# Nanobody substitutions against a Tsukamurella C40 family peptidase

Target peptidase: MQAALSRTGLPYSYGSAGPNSFDCSGLVYWSMKQAGMSVPRDSYGQLGGGRPVPVADLQPGDVVIYNGGSHAALYIGSGKVVHSVNYGTPVKVSPLNEMSVYAVRRY

Starting nanobody, numbered sequentially like the target: DVQLQESGGGLVQAGGSLRLSCAASGSVSGFYSMGWWRQAPGKEREFVARITRGGEINLADSVKGRFTISIDSAENTLALQMNRLKPEDTAVYYCFAVLDRAYWGQGTQVTVSS

In silico complex, binder last:
């Protein structure tokens, strides 16, 4: 999760997985790789990997999936995620529940 | 409770320089990152520059060599020095900072006449 926070302010680019631009799943992928973990590259794969975690048991480093599988973020604790959302928006910290959580996966 | 206020925008001829400043109500060293994005009429906001708490700097390719980003901890401000300005740099420039969420200023207009 420190790796993902080091990328705040950088632009979204479709298909990008760092180090200086990211799509949503690309930020998760790159950040996990810096921690020595391998996750699938796209958000639907990230939804299908790891193990399910109830929202009540969220811990920093968990992968939060939104929009039925089409958006992915990293939980950083204290009800917050870091993610790369779309063009025109920097990699940023957002409240966990700004969007409706679809699933949580722990790797 | 964090507020960002840009200043320094204006009208300048091509080839000229401007320095934008962004004053923060919180400590500038407390943010994960601060930076500048810009939006020209009819276009999406685009990345210009950012600087992290640790001093890592990234600039858009279109501004490398012309723009410099810095933090002045004593004045608690973020700055963007813009040199050799071109008409395509014309946009509203927004300061941002990231901590517990993303914070944005109101924007300052930069207009570069040919």
């Amino acid at each position: 999760m420190q790796a993902a926070l080091s990328r705040t302010g950088l632009p979204y680019s479709y298909g990008s997985a760092g180090p200086n631009s990211f799509d949503c799943s690309g930020l998760v992928y790159w950040s996990m790789k810096q921690a020595g973990m391998s996750v699938p590259r796209d958000s639907y794969g990230q939804l299908g990997g790891g193990r399910p975690v109830p929202v009540a048991d969220l811990q920093p480093g968990d992968v939060v999936i939104y929009n039925g599988g089409s958006h992915a973020a990293l939980y950083i604790g204290s009800g917050k995620v870091v993610h790369s959302v779309n063009y025109g928006t920097p990699v940023k910290v957002s409240p966990l529940n700004e969007m409706s959580v679809y699933a949580v996966r722990r790797y | 409770d964090v507020q960002l206020q840009e200043s320094g925008g204006g009208l300048v001829q091509a080839g000229g320089s401007l320095r934008l400043s962004c004053a923060a109500s919180g400590s500038v060293s407390g943010f994960y990152s601060m930076g500048w994005w810009r939006q020209a009429p009819g276009k999406e906001r685009e990345f210009v520059a950012r600087i992290t708490r640790g001093g890592e700097i990234n600039l858009a390719d279109s501004v490398k060599g012309r723009f410099t980003i810095s933090i002045d901890s004593a004045e608690n401000t973020l700055a963007l020095q813009m040199n050799r300005l071109k008409p395509e740099d014309t946009a509203v420039y927004y300061c941002f900072a990231v901590l517990d969420r993303a914070y944005w200023g109101q924007g300052t207009q930069v207009t570069v006449s040919s």

All structures were computed, and binding changes reflect a model's assessment of each interface, not measurements.

## Phenylalanine 96 to tyrosine, aspartate 100 to valine, arginine 101 to valine

The predicted effect was strongly negative, and the starting design remained the incumbent. The mutant had no reliable binding orientation. In the nanobody's CDR3, Phe96 had rested on target Gly9, while Asp100 and Arg101 only grazed the target. An added hydroxyl may have crowded that loop, but no substitution was tested alone.

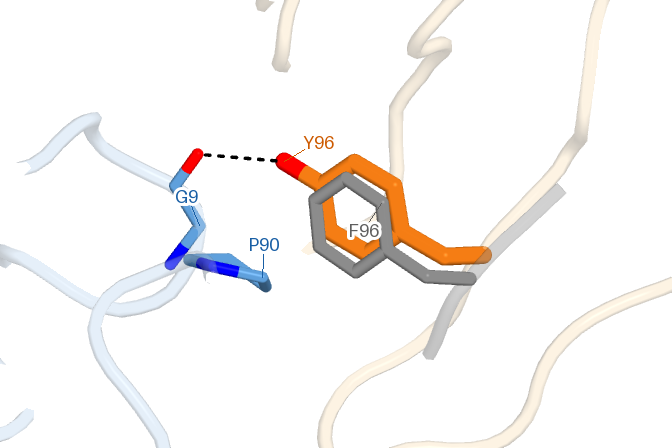
Phenylalanine 96 to tyrosine near target Gly9 and Pro90, with the old side chain gray, the new one orange and target residues blue. Dashes in these pictures mark polar contacts in a single prediction; only those that persist from model to model count as bonds in the text.

## Serine 33 to asparagine, arginine 50 to lysine, glutamate 56 to aspartate, valine 98 to alanine

These substitutions had a large negative predicted effect, leaving no trustworthy complex. Ser33 in CDR1 had hydrogen-bonded to target Thr8, which Val98 also touched. In CDR2, Arg50 had bonded to the backbone of target Ser6 and Thr8, and Glu56 had formed a salt bridge with target Arg7. Preserving charge apparently could not make up for altered reach and shape.

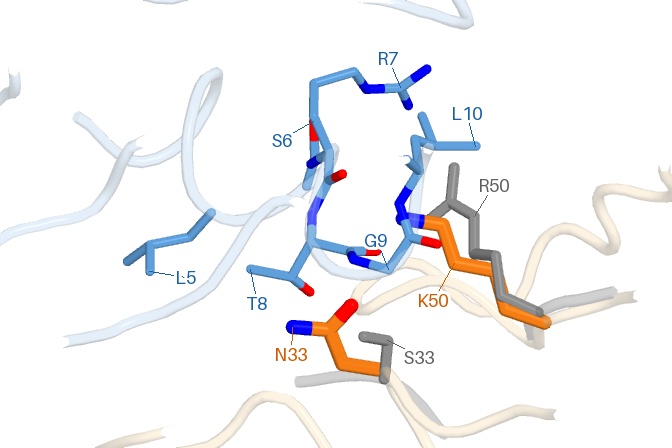
Arginine 50 to lysine and serine 33 to asparagine, overlaid on the earlier pose beside target Leu5 through Leu10.

## Tyrosine 32 to histidine, arginine 101 to tryptophan, alanine 102 to leucine

The predicted effect was positive, and this mutant became the incumbent. His32 kept tyrosine's contact with target Leu5. Whereas Arg101 had only brushed target Val93, Trp101 lay against target Lys80, Val93, Ser94 and Pro95. Leu102 retained target Lys92 and also reached Pro90. The larger nonpolar surfaces plausibly suited these strands, where even lysines offer hydrocarbon stems to rest against.

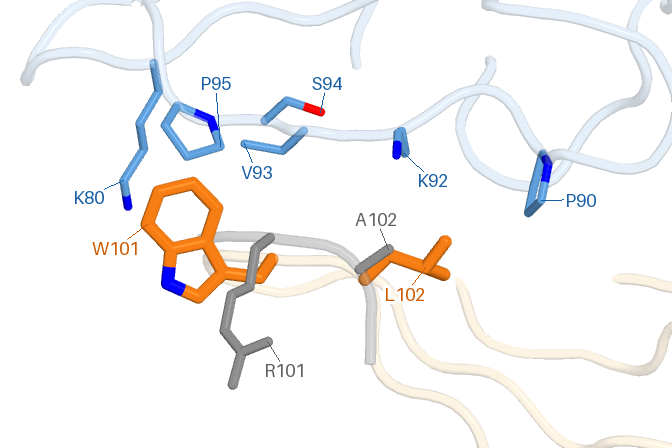
Arginine 101 to tryptophan and alanine 102 to leucine, with target Lys80, Pro90 and Lys92 through Pro95.

## Threonine 52 to serine, aspartate 100 to asparagine

This pair was carried forward after a positive predicted effect. Both positions stayed peripheral, Ser52 near target Ser6 and Asn100 near target Lys80 and Val93. His32 gained contact with target Thr8, while Arg50 lost its bond to that residue's backbone. These shifts did not clearly explain the gain.

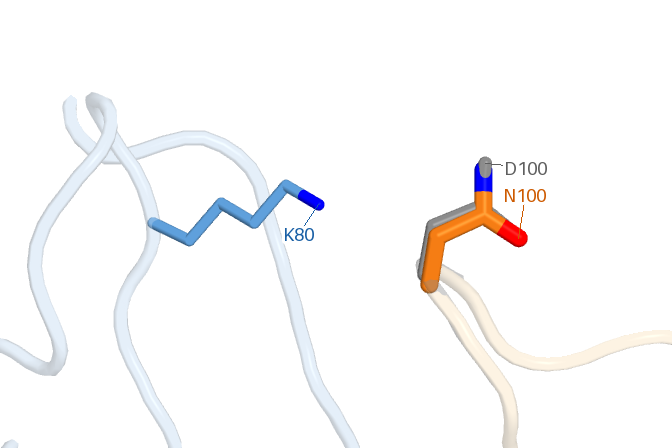
Aspartate 100 to asparagine beside target Lys80.

## Serine 33 to leucine, arginine 50 to serine, valine 98 to tyrosine, leucine 99 to valine

The outcome was a sharply negative predicted effect, with no dependable placement. Leucine could not reproduce Ser33's hydroxyl bonding, serine lacked Arg50's reach, and tyrosine added bulk where Val98 had met target Thr8. Any of these could have contributed, whereas Leu99 had been marginal.

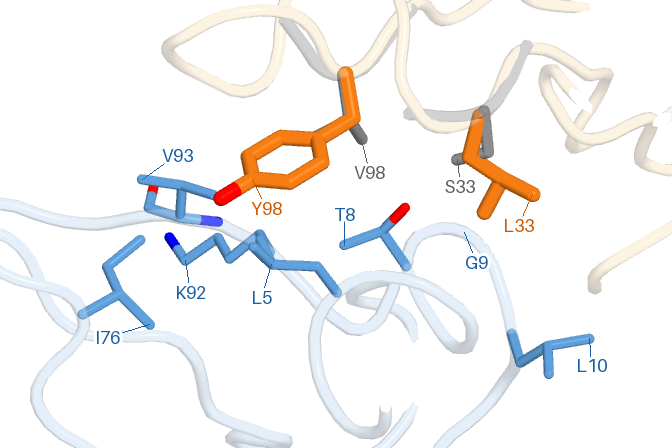
Valine 98 to tyrosine and serine 33 to leucine, overlaid on the earlier pose near target Leu5, Thr8, Gly9 and Val93.

## Serine 33 to asparagine, glutamate 56 to aspartate

Here the predicted effect was strongly negative. Asn33 still hydrogen-bonded to target Thr8 and added a bond to the backbone of target Leu5, but His32 lost contact with both. The shorter Asp56 no longer paired with target Arg7. An extra hydrogen bond apparently did not offset those losses.

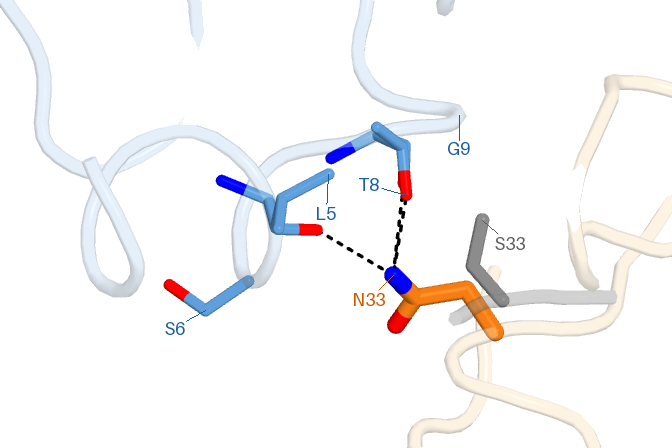
Serine 33 to asparagine among target Leu5, Ser6, Thr8 and Gly9.

## Arginine 50 to serine, tryptophan 101 to glutamine

A negative predicted effect left the incumbent in place. Ser50 lost arginine's bond to target Ser6 and only skimmed target Leu10, while Gln101 gave up tryptophan's broad contact. Asn58 also lost its bond to target Asn20. Those losses seemed to outweigh a new bond from Asn100's backbone to target Lys80 and relief from the like-charge pairing of Arg50 with target Arg7.

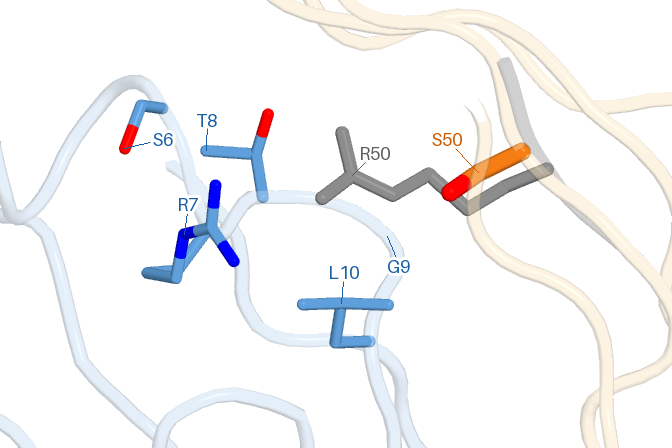
Arginine 50 to serine beside target Ser6 through Leu10.

## Glutamate 56 to leucine, asparagine 58 to glycine, valine 98 to phenylalanine, tryptophan 101 to glutamine

The mutant's predicted effect was heavily negative, and its position on the target was uncertain. It removed the charge facing target Arg7, the amide bonding to target Asn20 and the ring covering target Val93, while adding bulk beside target Thr8. Their separate costs could not be resolved.

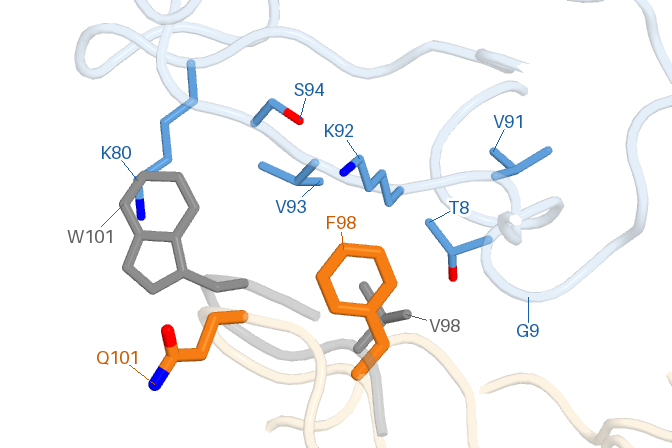
Valine 98 to phenylalanine and tryptophan 101 to glutamine, with target Thr8, Gly9, Lys80 and Val91 through Ser94.

## Valine 28 to isoleucine, isoleucine 57 to threonine, phenylalanine 96 to histidine, leucine 99 to alanine

With a positive predicted effect, this mutant replaced the incumbent. His96 touched target Pro90 as well as Gly9, and Arg50 regained target Gly9 and its bond to the Thr8 backbone. Framework Trp37 lost a bond to target Gly9, and Phe47 lost contact with target Leu10. Positions 28 and 57 made no lasting contact and 99 stayed marginal, so the smaller, polar ring was a plausible but unproven contributor.

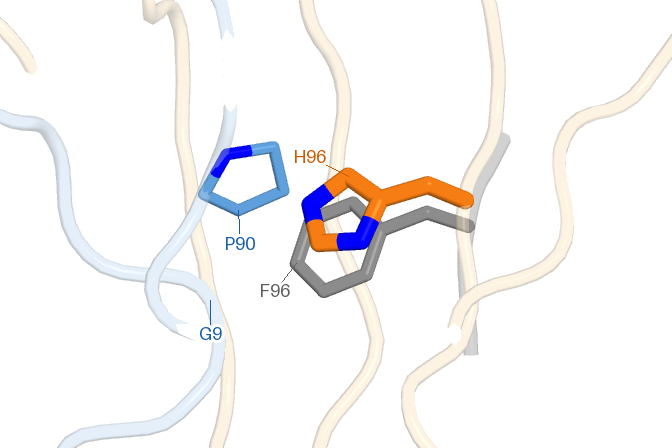
Phenylalanine 96 to histidine with target Gly9 and Pro90.

## Serine 33 to asparagine, arginine 50 to glutamate, leucine 102 to methionine

The predicted effect was markedly negative, and no convincing complex emerged. Glutamate might have seemed a match for target Arg7, but it could not donate the hydrogen bonds Arg50 had made to the target backbone. Changes to Ser33 and Leu102 clouded the attribution.

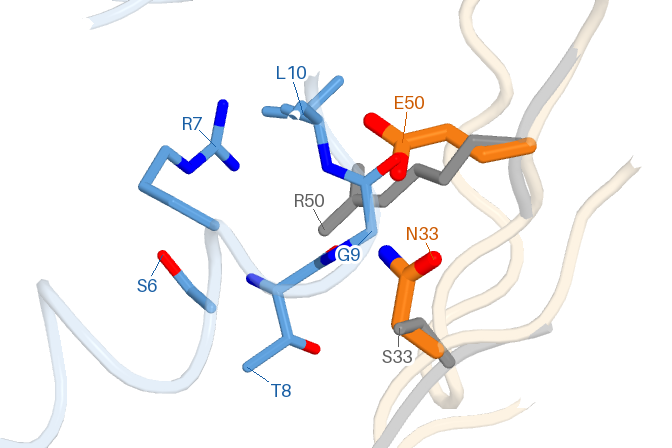
Arginine 50 to glutamate and serine 33 to asparagine, overlaid on the earlier pose beside target Ser6 through Leu10.

## Serine 33 to lysine, asparagine 58 to isoleucine, leucine 102 to phenylalanine

Together these produced a large negative predicted effect and no settled orientation. Lysine was probably too long for Ser33's place against target Thr8, and isoleucine could not hydrogen-bond to target Asn20. Whether phenylalanine could fit against target Pro90 and Lys92 remained open.

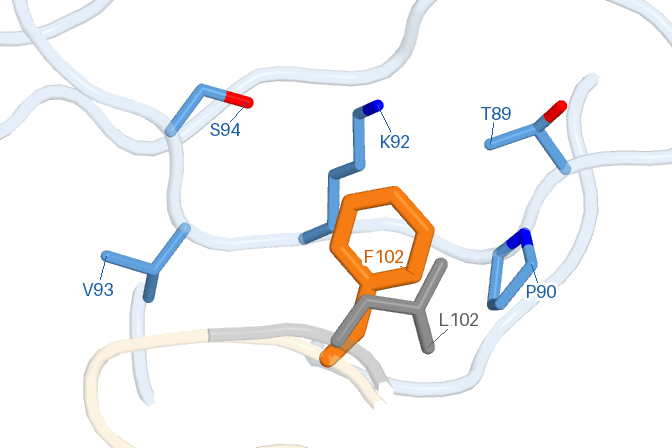
Leucine 102 to phenylalanine, overlaid on the earlier pose near target Thr89, Pro90 and Lys92 through Ser94.

## Serine 33 to glutamate, histidine 96 to asparagine

The predicted effect was again strongly negative, without a credible binding arrangement. Glutamate brought bulk and charge to the serine site at target Thr8, while asparagine removed the ring resting on target Gly9 and Pro90. Either could have unsettled the interface.

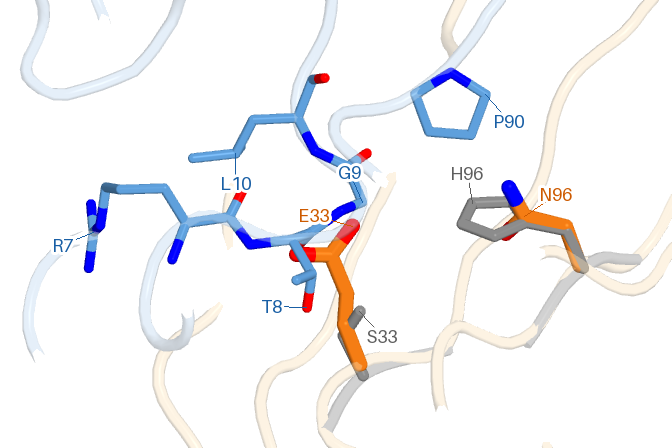
Serine 33 to glutamate and histidine 96 to asparagine, overlaid on the earlier pose with target Arg7 through Leu10 and Pro90.

## Arginine 50 to leucine, tryptophan 101 to glutamine, leucine 102 to lysine

This combination had a severely negative predicted effect and could not be placed reliably. Leucine lacked Arg50's hydrogen-bond donors, glutamine lacked Trp101's broad face, and Lys102 put a positive charge where leucine had touched target Lys92. Both the CDR2 and CDR3 contacts probably suffered.

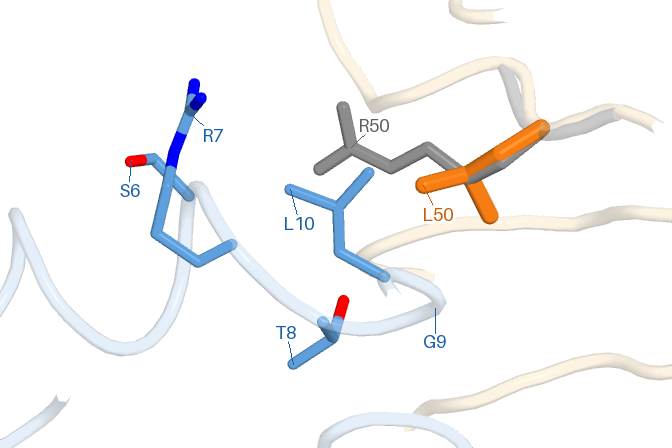
Arginine 50 to leucine, overlaid on the earlier pose beside target Ser6 through Leu10.

## Histidine 32 to tyrosine, histidine 96 to phenylalanine, asparagine 100 to aspartate, tryptophan 101 to glutamate

The net predicted effect was negative. Glu101 formed a salt bridge with target Lys80, Asp100's backbone bonded to the same lysine, and Tyr32 reached target Val93. However, position 101 lost target Val93 and Ser94, Phe96 lost target Pro90, and Arg50 lost its bond to target Thr8. The new charge pair apparently did not compensate.

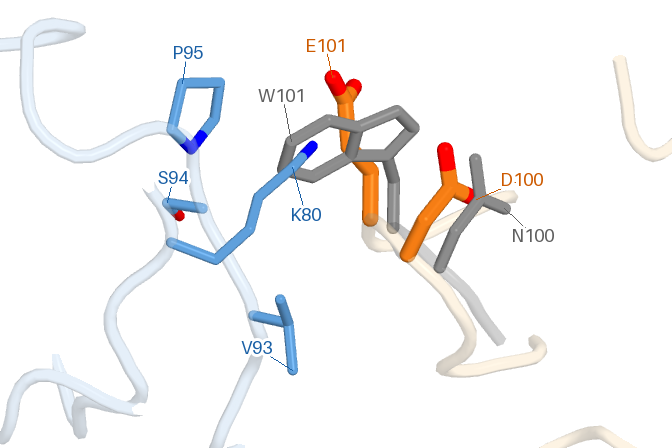
Tryptophan 101 to glutamate and asparagine 100 to aspartate, with target Lys80 and Val93 through Pro95.

## Arginine 50 to glycine, asparagine 58 to serine

Shrinking these CDR2 residues had a strongly negative predicted effect and left the complex undefined. Both had rested on target Leu10, with Arg50 bonding to the target backbone and Asn58 to target Asn20. The replacements were probably too small to maintain that patch.

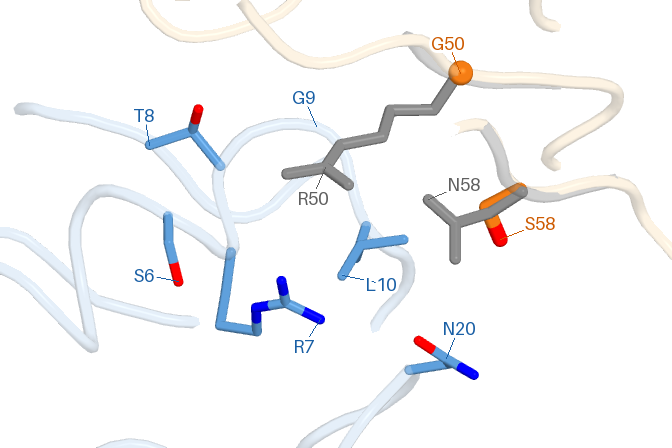
Arginine 50 to glycine and asparagine 58 to serine, overlaid on the earlier pose with target Ser6 through Leu10 and Asn20.

## Histidine 96 to phenylalanine, tryptophan 101 to glutamate, leucine 102 to alanine

The predicted effect was large and negative. Phe96 kept histidine's contacts, and Glu101 again traded much of tryptophan's coverage for a salt bridge with target Lys80. Ala102 lost target Pro90. The fall exceeded that of the earlier Glu101 mutant, suggesting that Leu102 mattered, although those mutants also differed at positions 32 and 100.

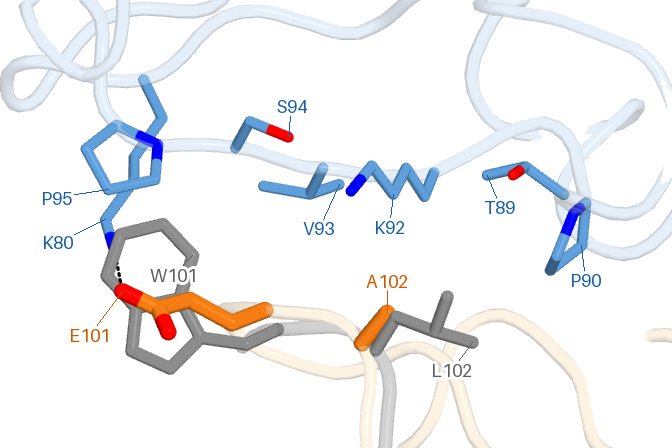
Tryptophan 101 to glutamate and leucine 102 to alanine, with target Lys80, Thr89, Pro90 and Lys92 through Pro95.

## Glutamate 56 to serine, asparagine 100 to glutamine

The pair's predicted effect was negative. Ser56 lost the salt bridge to target Arg7, while Gln100, like asparagine, only grazed target Lys80 and Val93. The missing charge pair was the likelier cause.

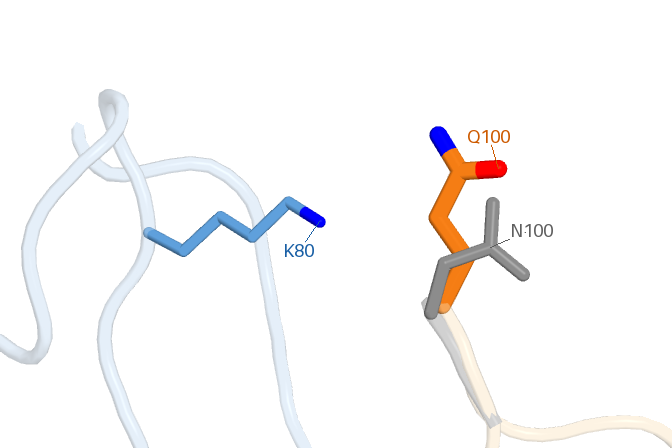
Asparagine 100 to glutamine beside target Lys80.

## Asparagine 58 to lysine, asparagine 100 to tyrosine, leucine 102 to isoleucine

A steeply negative predicted effect came with an unreliable orientation. Lysine replaced the amide bonded to target Asn20, tyrosine enlarged a peripheral position, and isoleucine moved the branch point of the side chain against target Pro90 and Lys92. No single cause stood out.

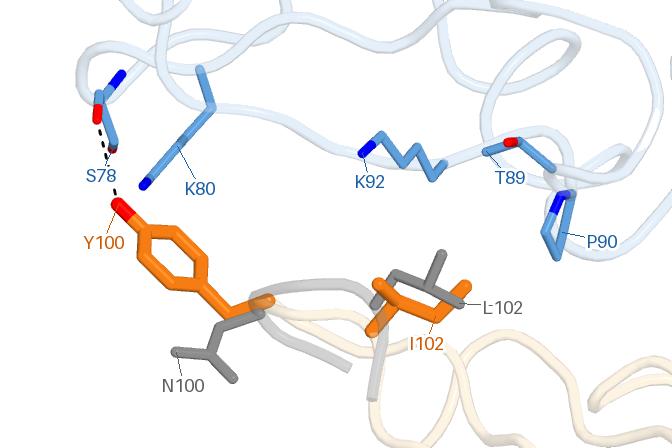
Leucine 102 to isoleucine and asparagine 100 to tyrosine, overlaid on the earlier pose with target Ser78, Lys80, Thr89, Pro90 and Lys92.

## Histidine 32 to tryptophan, serine 33 to threonine, histidine 96 to glycine

The predicted effect was strongly negative, and no stable placement was found. Threonine kept a hydroxyl, but its methyl and the larger Trp32 may have crowded target Leu5 and Thr8. Glycine removed the ring against target Gly9 and Pro90.

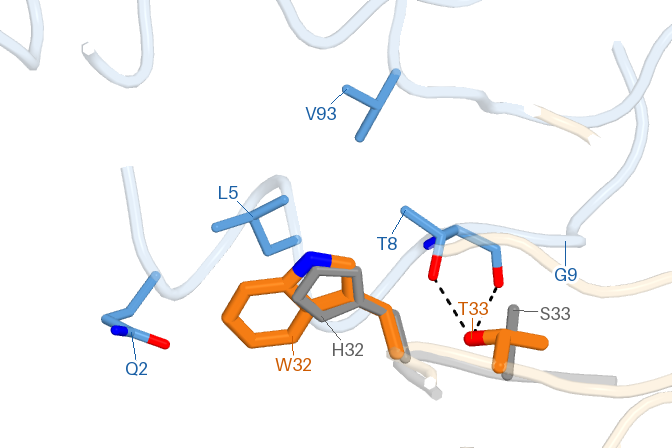
Serine 33 to threonine and histidine 32 to tryptophan, overlaid on the earlier pose with target Gln2, Leu5, Thr8, Gly9 and Val93.

## What the predictions favored

The best design carried Ile28, His32, Ser52, Thr57, His96, Ala99, Asn100, Trp101 and Leu102. Its predicted binding was far better than the starting nanobody's, with moderate confidence in the interface.

Final nanobody: DVQLQESGGGLVQAGGSLRLSCAASGSISGFHSMGWWRQAPGKEREFVARISRGGETNLADSVKGRFTISIDSAENTLALQMNRLKPEDTAVYYCHAVANWLYWGQGTQVTVSS

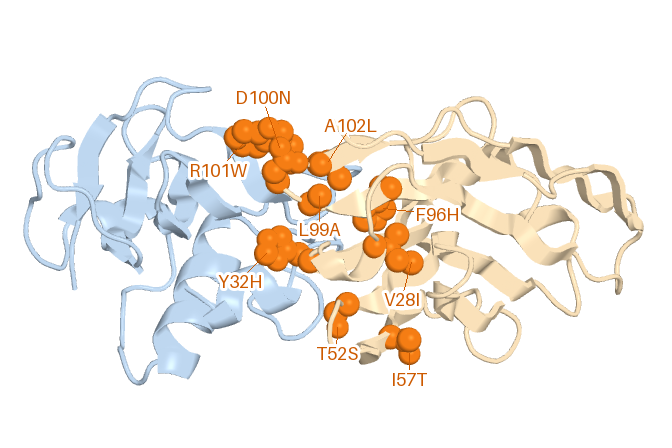
The final complex, with the target pale blue, the nanobody pale orange and side chains differing from the start as orange spheres.

Along target Leu5 through Leu10, the predictions favored precisely sized polar residues: a small hydroxyl at Ser33, long hydrogen-bond donors at Arg50, and an acid at Glu56 long enough to reach target Arg7. Asn58 supplied an amide for target Asn20, and His32 and Val98 rested on target Thr8.

Around target Lys80 and Pro90 through Pro95, they favored close packing: a compact ring at His96, a broad aromatic at Trp101 and an aliphatic chain at Leu102. Framework Trp37, Phe47 and Trp104, never varied, covered target Pro11 and Pro90 between them.

Substitutions always came in groups, so these preferences remained inferences. The predictions argued against enlarging Ser33 or Val98, replacing Arg50 or Asn58, shortening Glu56, removing the ring at 96, and trading Trp101's packing for a salt bridge.